Scientist: The target is an HPF/RaiA family ribosome-associated protein from a Planctomycetota bacterium, possibly just one domain of it. The site lies across its strands and nearby loops, and the binder is an 83-residue minibinder.

Target: MHIQFNTDSSIEGRDTLFASFRPDIEKTLERFSEHLTRLEIHVSDVNGDKKADDDVHCTLEARREGKKPNVVTNQAANPRQAVLGAVDKLKRSLESDLGRERDKARR

Starting binder: SELRAFEGIEIIANFYARKAKTEPVEASVIFDAMMNEAGGSKLLLKLIKDMMKVTKGPILTLKDFKKFRKLLKKYKKKVKANQ

Co-folded model of the target and the binder:
């Protein structure tokens, strides 16, 4: 599984940040690694009605061979929470899709 | 909430607008992702439908994303009015 990690320019320390939570991402998604060809992660601050930079957003796009991508988003107070929360959403999304595909195959 | 679902749609649009600068983005991918974020909200489903109406082909152009940004601004007001 190839993991691509990107941030907006307002997020400092991109490579160190990714290294800090890459093991947790890989552990959480380990059982899907045979299905996933690519995982793209983008972390950004969102401009809105909120006070300065206390809202962090994460988008994940996960690709499987021959399947439509799974895309999830998450919002949290800091990059680690935003990313790991998004990874948990992706896990649930993949579990749901694989469960449906297994049920369809048995019918 | 409807506001958080709208913000999710907005984030997806920004994510794919950036990708569209360097690689093709399929319209079906972005709309499927936005549909999942909409969570059954009739207002947000209409936003996505309006985005589909202004899309000309299966591969999104930067012009399409400019139209999406205008729709997002319009619907942001409607979402906030429902809060």
């Amino acid at each position: 599984m190839h993991i691509q990690f990107n941030t907006d320019s307002s997020i400092e320390g991109r490579d160190t940040l990714f290294a800090s939570f890459r093991p947790d991402i890989e552990k959480t998604l380990e059982r899907f690694s045979e299905h996933l060809t690519r995982l793209e992660i983008h972390v950004s601050d969102v401009n809105g009605d909120k006070k300065a930079d206390d809202d962090v957003h994460c988008t994940l796009e996960a690709r499987r061979e021959g399947k439509k991508p799974n895309v999830v988003t998450n919002q949290a107070a800091n990059p680690r929470q935003a990313v790991l929360g998004a990874v948990d959403k992706l896990k649930r999304s993949l579990e749901s899709d694989l469960g449906r595909e297994r049920d369809k195959a048995r019918r | 909430s409807e506001l958080r679902a709208f913000e999710g749609i907005e984030i997806i649009a920004n994510f794919y607008a950036r990708k569209a600068k360097t690689e093709p983005v399929e319209a079906s991918v972005i709309f499927d992702a936005m549909m999942n974020e909409a969570g059954g909200s009739k207002l947000l489903l209409k936003l996505i439908k309006d985005m589909m109406k202004v899309t000309k082909g299966p591969i999104l152009t930067l012009k399409d994303f400019k139209k999406f940004r205008k729709l997002l601004k319009k619907y942001k007001k409607k979402v906030k009015a429902n809060q």

Colleague: The binder's first two helices lie against those strands. Every structure and binding change here is computed by a model, and none is measured.

Scientist: Our first step makes two binder mutations, Y16F and E37R. Are they positive, negative or null for affinity?

Colleague: Strongly negative, the model predicts. Y16 in helix 1 hydrogen-bonds to target E61. Phenylalanine lacks that hydroxyl and rests on target V71 instead. In helix 2, E37 hydrogen-bonds to target T73, which arginine only grazes. Either lost bond could matter.

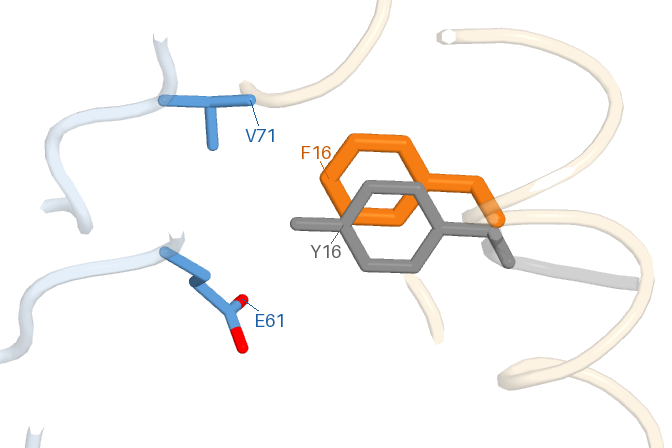
Y16F with target E61 and V71; close-ups show the old side chain in gray, the new one in orange and target residues in blue. Here and below, any dashes link polar atoms that lie close in one sampled model; the text follows the consensus of the predictions, so the two can differ.

Scientist: R4T with R18N: keep or toss?

Colleague: Toss; predicted binding worsens. Both arginines sit in helix 1, with R4 hydrogen-bonding to target Q75 and R18 to target H42. Threonine hardly reaches Q75, and asparagine finds no stable partner. Both replacements are polar, but probably too short.

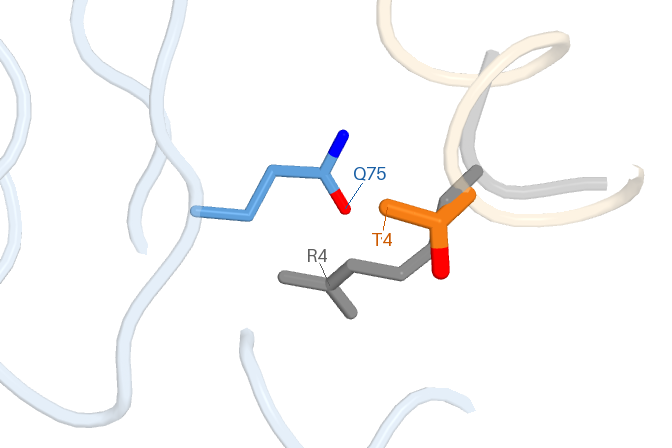
R4T with target Q75.

Scientist: I'm thinking about E23D and V29A. Worth it?

Colleague: Probably not; binding is predicted to fall sharply. Binder E23, in the loop between the helices, forms a salt bridge with target R38, and the shorter aspartate loses it. In helix 2, alanine still meets target P69, though with less nonpolar surface than valine offers.

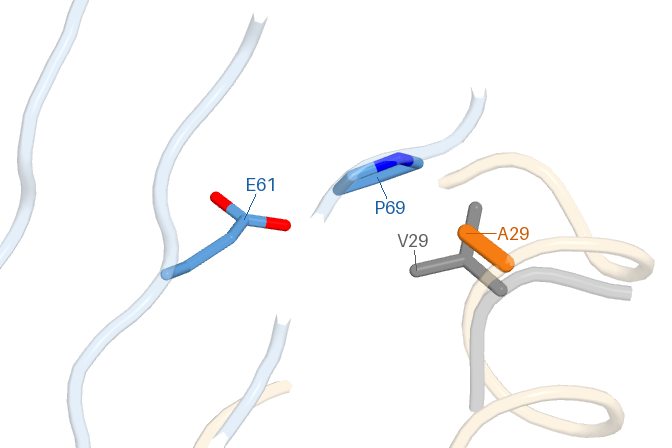
V29A with target E61 and P69.

Scientist: Would E10K plus I12V make a stronger or weaker candidate?

Colleague: Stronger, by the prediction, so this becomes the working design. Both are in helix 1. Position 10 has no lasting target contact before or after. The smaller valine draws back from target T73, while binder I11 now packs against it. That repacking or the charge reversal might help, but the contacts don't settle it.

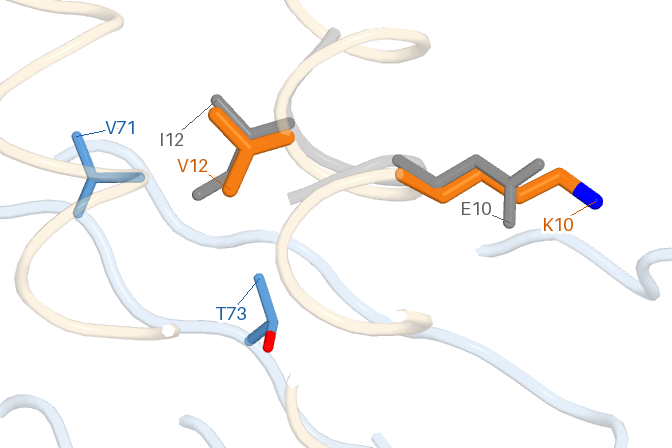
I12V and E10K with target V71 and T73.

Scientist: With R18T and E37Y, does the binder retain less affinity than the working design?

Colleague: Yes, far less is predicted, and the model can't place the binder reliably. The mutations remove the side chains that hydrogen-bond to target H42 and T73, but I can't say what the new ones touch.

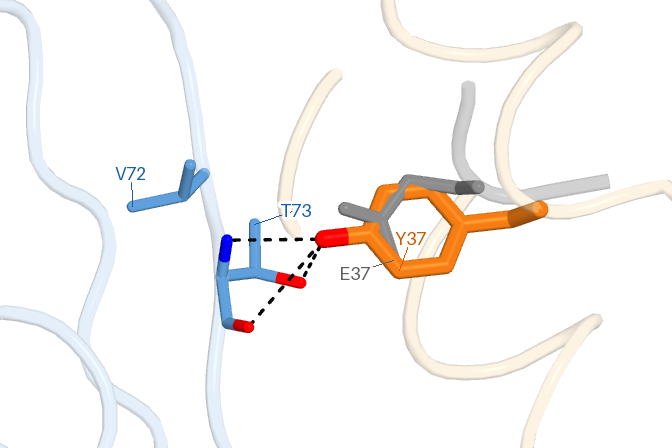
E37Y with target V72 and T73.

Scientist: How would you rate E7Y with G8Q for affinity?

Colleague: Negative, most likely. These helix 1 positions only skim the target, 7 near H57 and Q75, and 8 near T73 and Q75. The larger side chains add just a brush with target K89, while binder I11 loses its packing against Q75. The bulk may disturb that neighbor.

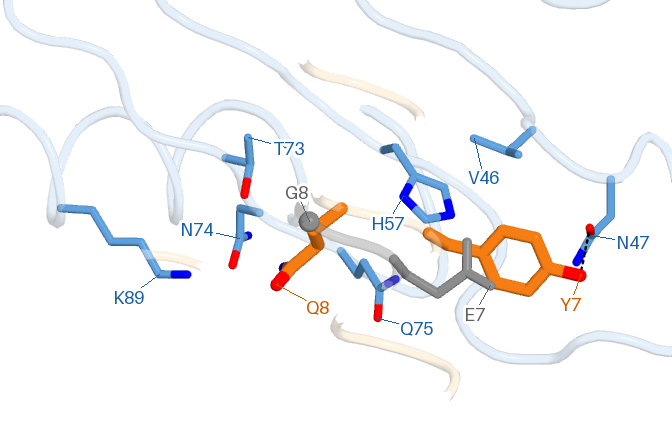
E7Y and G8Q with target H57, T73, Q75 and K89.

Scientist: Do we keep or toss G8Y with I11L?

Colleague: Toss; modelled binding is much worse. Tyrosine does pack against target T73, N74 and Q75. But leucine holds only H57 and T73, giving up Q75. Binder R4 also loses its hydrogen bonds to Q75, and E37 its packing against T73. The ring seems to win contacts at the expense of established ones.

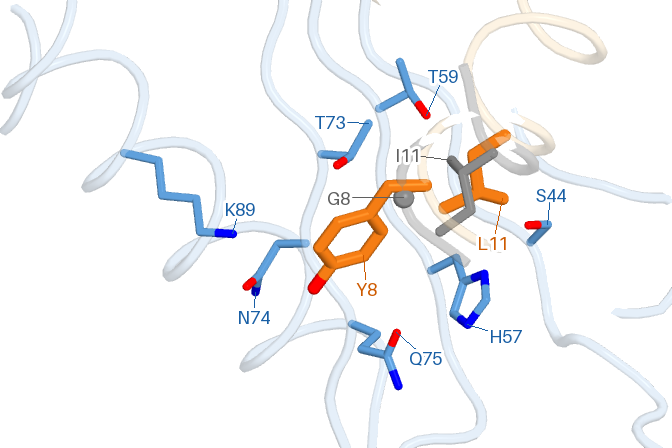
I11L and G8Y with target H57, T73, N74 and Q75.

Scientist: Is a step with E7D and K19L worthwhile?

Colleague: Probably not; a large drop in binding is expected. K19 in helix 1 forms salt bridges with target E40 and E61, despite the nearby positive R38 and R63. Uncharged leucine loses both, plausibly the main cost. Aspartate at 7 gives up only a faint touch on H57. A new bridge from binder E23 to R63 doesn't compensate.

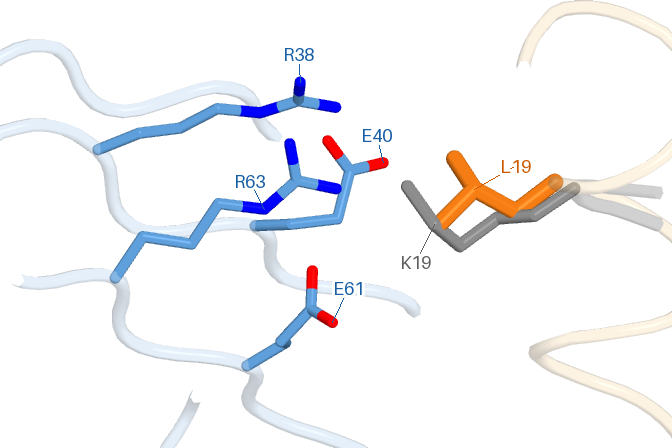
K19L with target R38, E40, E61 and R63.

Scientist: Stronger or weaker with R4F and E7L?

Colleague: Much weaker, the model suggests. In the working design, R4 forms a salt bridge with target D54. Phenylalanine packs against Q75 and keeps a backbone hydrogen bond there, but cannot pair with an acid. Leucine at 7 stays peripheral, and binder I11 loses its packing against T73 and Q75.

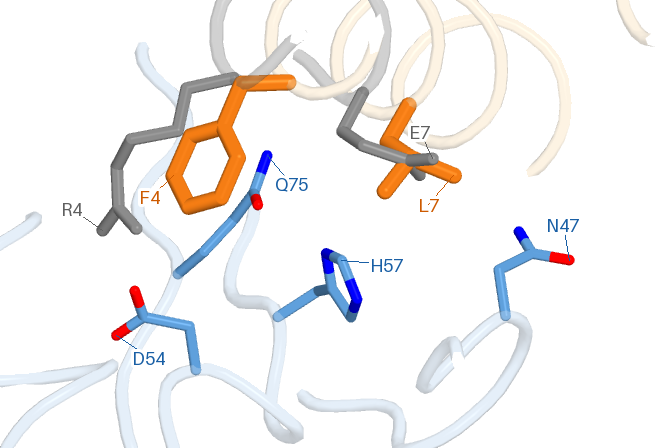
R4F and E7L with target D54, H57 and Q75.

Scientist: Does the F15Y and E37D variant hold less affinity?

Colleague: Yes, much less, as computed. F15 in helix 1 lies across target E40, H42, T59 and E61. Tyrosine hydrogen-bonds to E40 but packs against only H42 and T59. Aspartate keeps the hydrogen bond to T73 without the packing, and binder R18 stops packing against H42. Hydrogen bonds appear to be a poor substitute for close fit here.

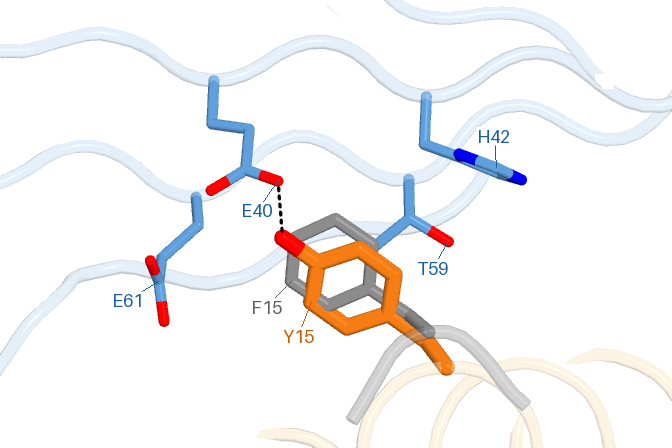
F15Y with target E40, H42, T59 and E61.

Scientist: Positive, negative or null for I11M with M35E?

Colleague: Positive, the model predicts, and both mutations join the working design. Methionine keeps isoleucine's contacts with target H57, T73 and Q75 and adds C58, perhaps because its flexible, unbranched chain reaches further. Binder E23 also gains a salt bridge with R63. Position 35 in helix 2 stays off the target, though it could contribute indirectly.

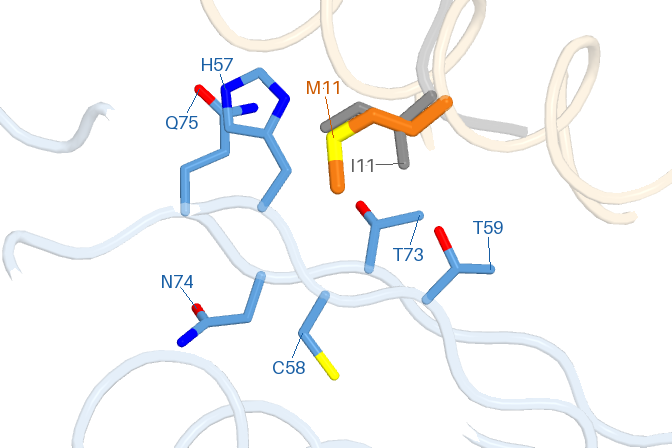
I11M with target H57, C58, T73 and Q75.

Scientist: Keep or toss Y16W with V29W?

Colleague: Toss; binding is expected to decline. Tryptophan at 16 adds packing against target P69 but loses the hydrogen bond to E61. Tryptophan at 29 reaches K68 as well as P69. Meanwhile, binder R18 loses its hold on H42, so the large rings may shift how the helices sit.

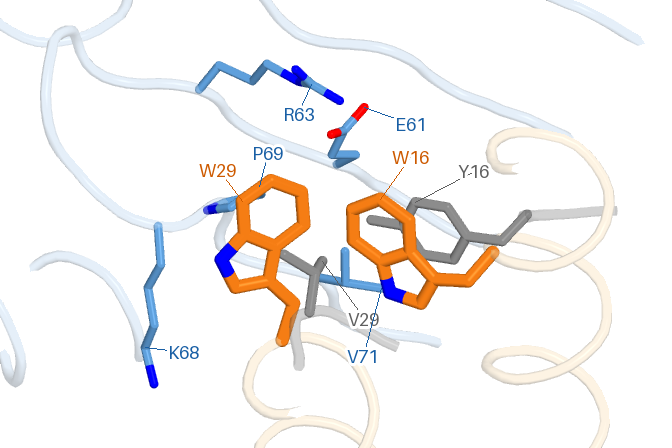
Y16W and V29W with target E61, K68, P69 and V71.

Scientist: What about G8Q again, this time with S28D? Worth it?

Colleague: Probably not; predicted binding falls steeply. Glutamine packs against target T73, and aspartate in helix 2 turns a glancing contact with target K68 into a salt bridge. Binder E23 loses its bridge to R63, but the contacts don't explain so large a drop.

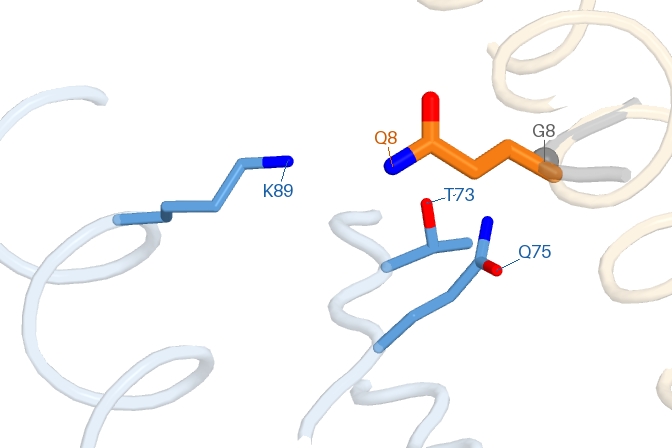
G8Q with target T73, Q75 and K89.

Scientist: Would R4W with K19E be a stronger or weaker candidate?

Colleague: Far weaker in the prediction, with no trustworthy bound structure. Tryptophan removes the charge that pairs with target D54. Glutamate puts an acid where lysine bridges target E40 and E61, so repulsion is plausible, though that is only an inference.

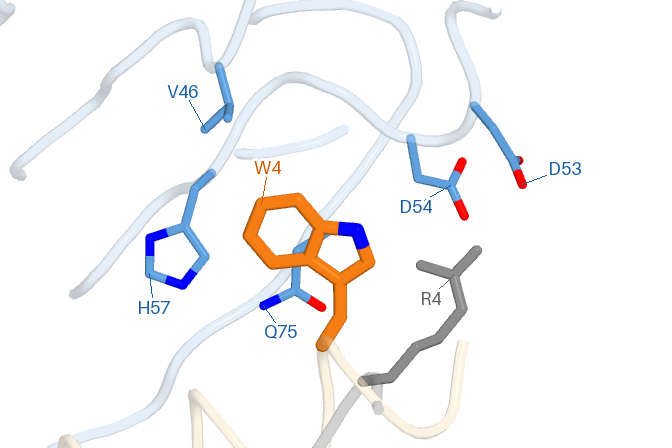
R4W with target D54, H57 and Q75.

Scientist: Do G8S and M11E leave less affinity than the working design has?

Colleague: Yes, less is predicted. Serine gains hydrogen bonds to target T73 and Q75. Glutamate hydrogen-bonds to S44 and packs against V46 and H57, but abandons methionine's contacts with C58, T73 and Q75. A charged group probably suits that packing role poorly.

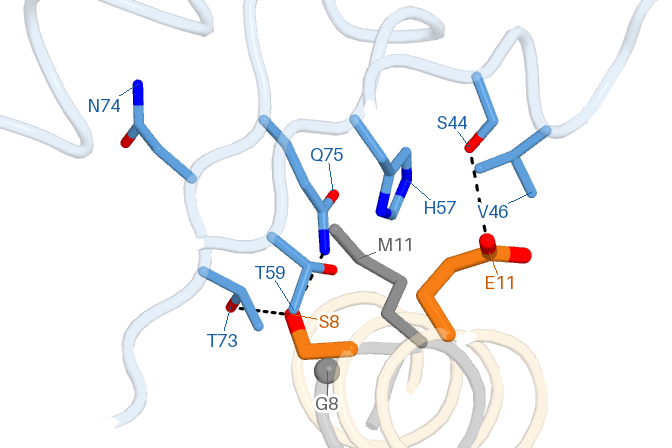
M11E and G8S with target S44, V46, H57, T73 and Q75.

Scientist: Rate V29I with D32F for affinity.

Colleague: Null, most likely, so the working design stays. Isoleucine sits against target P69 as valine does. Phenylalanine in helix 2 loses the salt bridge to target K68 and finds no replacement, and binder E23 lets go of R63. Those bridges seem dispensable, unless isoleucine offsets their loss.

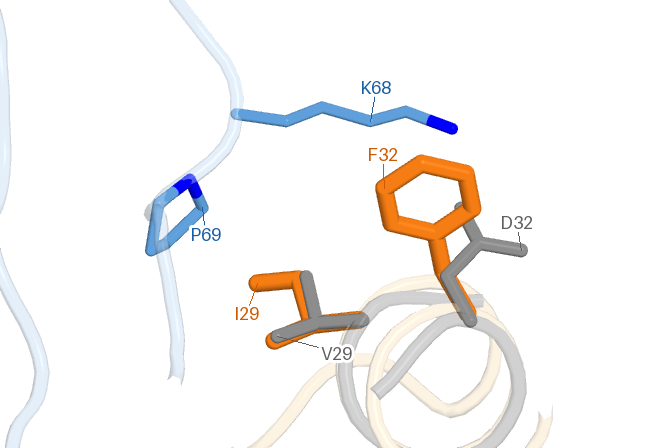
V29I and D32F with target K68 and P69.

Scientist: F15W with A33R: keep or toss?

Colleague: Toss; computed binding is far worse, and the binder's placement is uncertain. Tryptophan enlarges the ring lying over target H42 and T59, while arginine replaces a small helix 2 residue that sits against target V71. Either might crowd the interface.

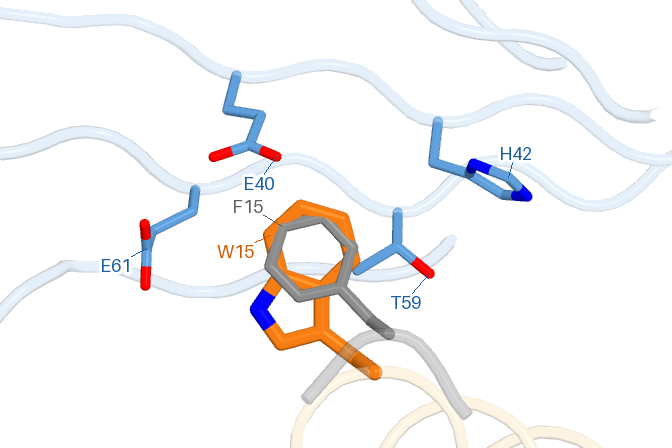
F15W with target E40, H42, T59 and E61.

Scientist: I'm considering F15I with V29Q. Is that worth it?

Colleague: Probably not; the model predicts a large loss and offers no dependable pose. Isoleucine swaps the flat ring for a branched chain, and glutamine brings a polar group to the position facing target P69. Both might spoil the packing, but I can't separate their effects.

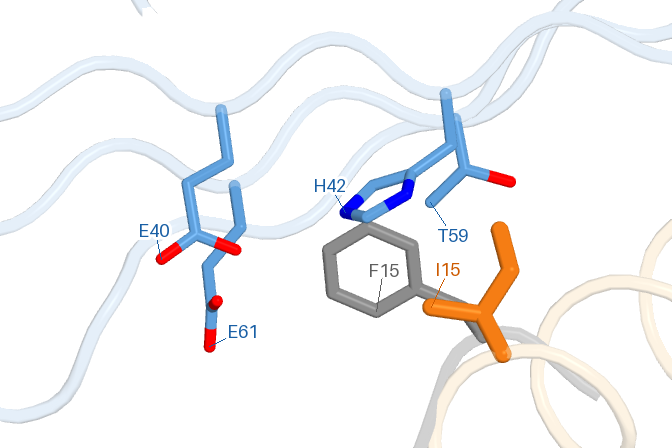
F15I with target E40, H42, T59 and E61.

Scientist: Which design comes out best overall?

Colleague: The one carrying E10K, I11M, I12V and M35E. It is predicted to bind far better than the starting design, with a confidently modelled interface.

Final binder: SELRAFEGIKMVANFYARKAKTEPVEASVIFDAMENEAGGSKLLLKLIKDMMKVTKGPILTLKDFKKFRKLLKKYKKKVKANQ

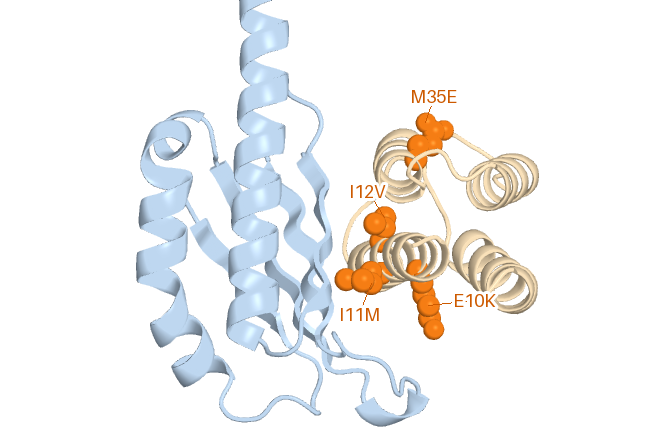
The final complex, with the target in pale blue, the binder in pale orange and side chains that differ from the start as orange spheres.

Scientist: So what does this target want from a binder?

Colleague: The mutations come in pairs, so lessons about single positions are tentative. In helix 1, the predictions favor nonpolar packing in the middle: flexible M11 against target H57, C58, T73 and Q75, and the plain ring of F15 across E40, H42, T59 and E61. Around these they favor long basic side chains, with R4 reaching target D54, R18 reaching H42, and K19 pairing with E40 and E61. Y16 supplies a hydroxyl for E61.

In helix 2, they favor valine or isoleucine at 29 against target P69, a small A33 against V71, and glutamate at 37 to both hydrogen-bond with and pack against T73. The salt bridges to target K68 and R63 look less important.

They disfavor replacing binder G8, putting a charge at 11, reshaping the ring at 15, or removing the positive charges at 4, 18 and 19. On this surface, a new contact seldom improves predicted binding if an established one is lost along the way.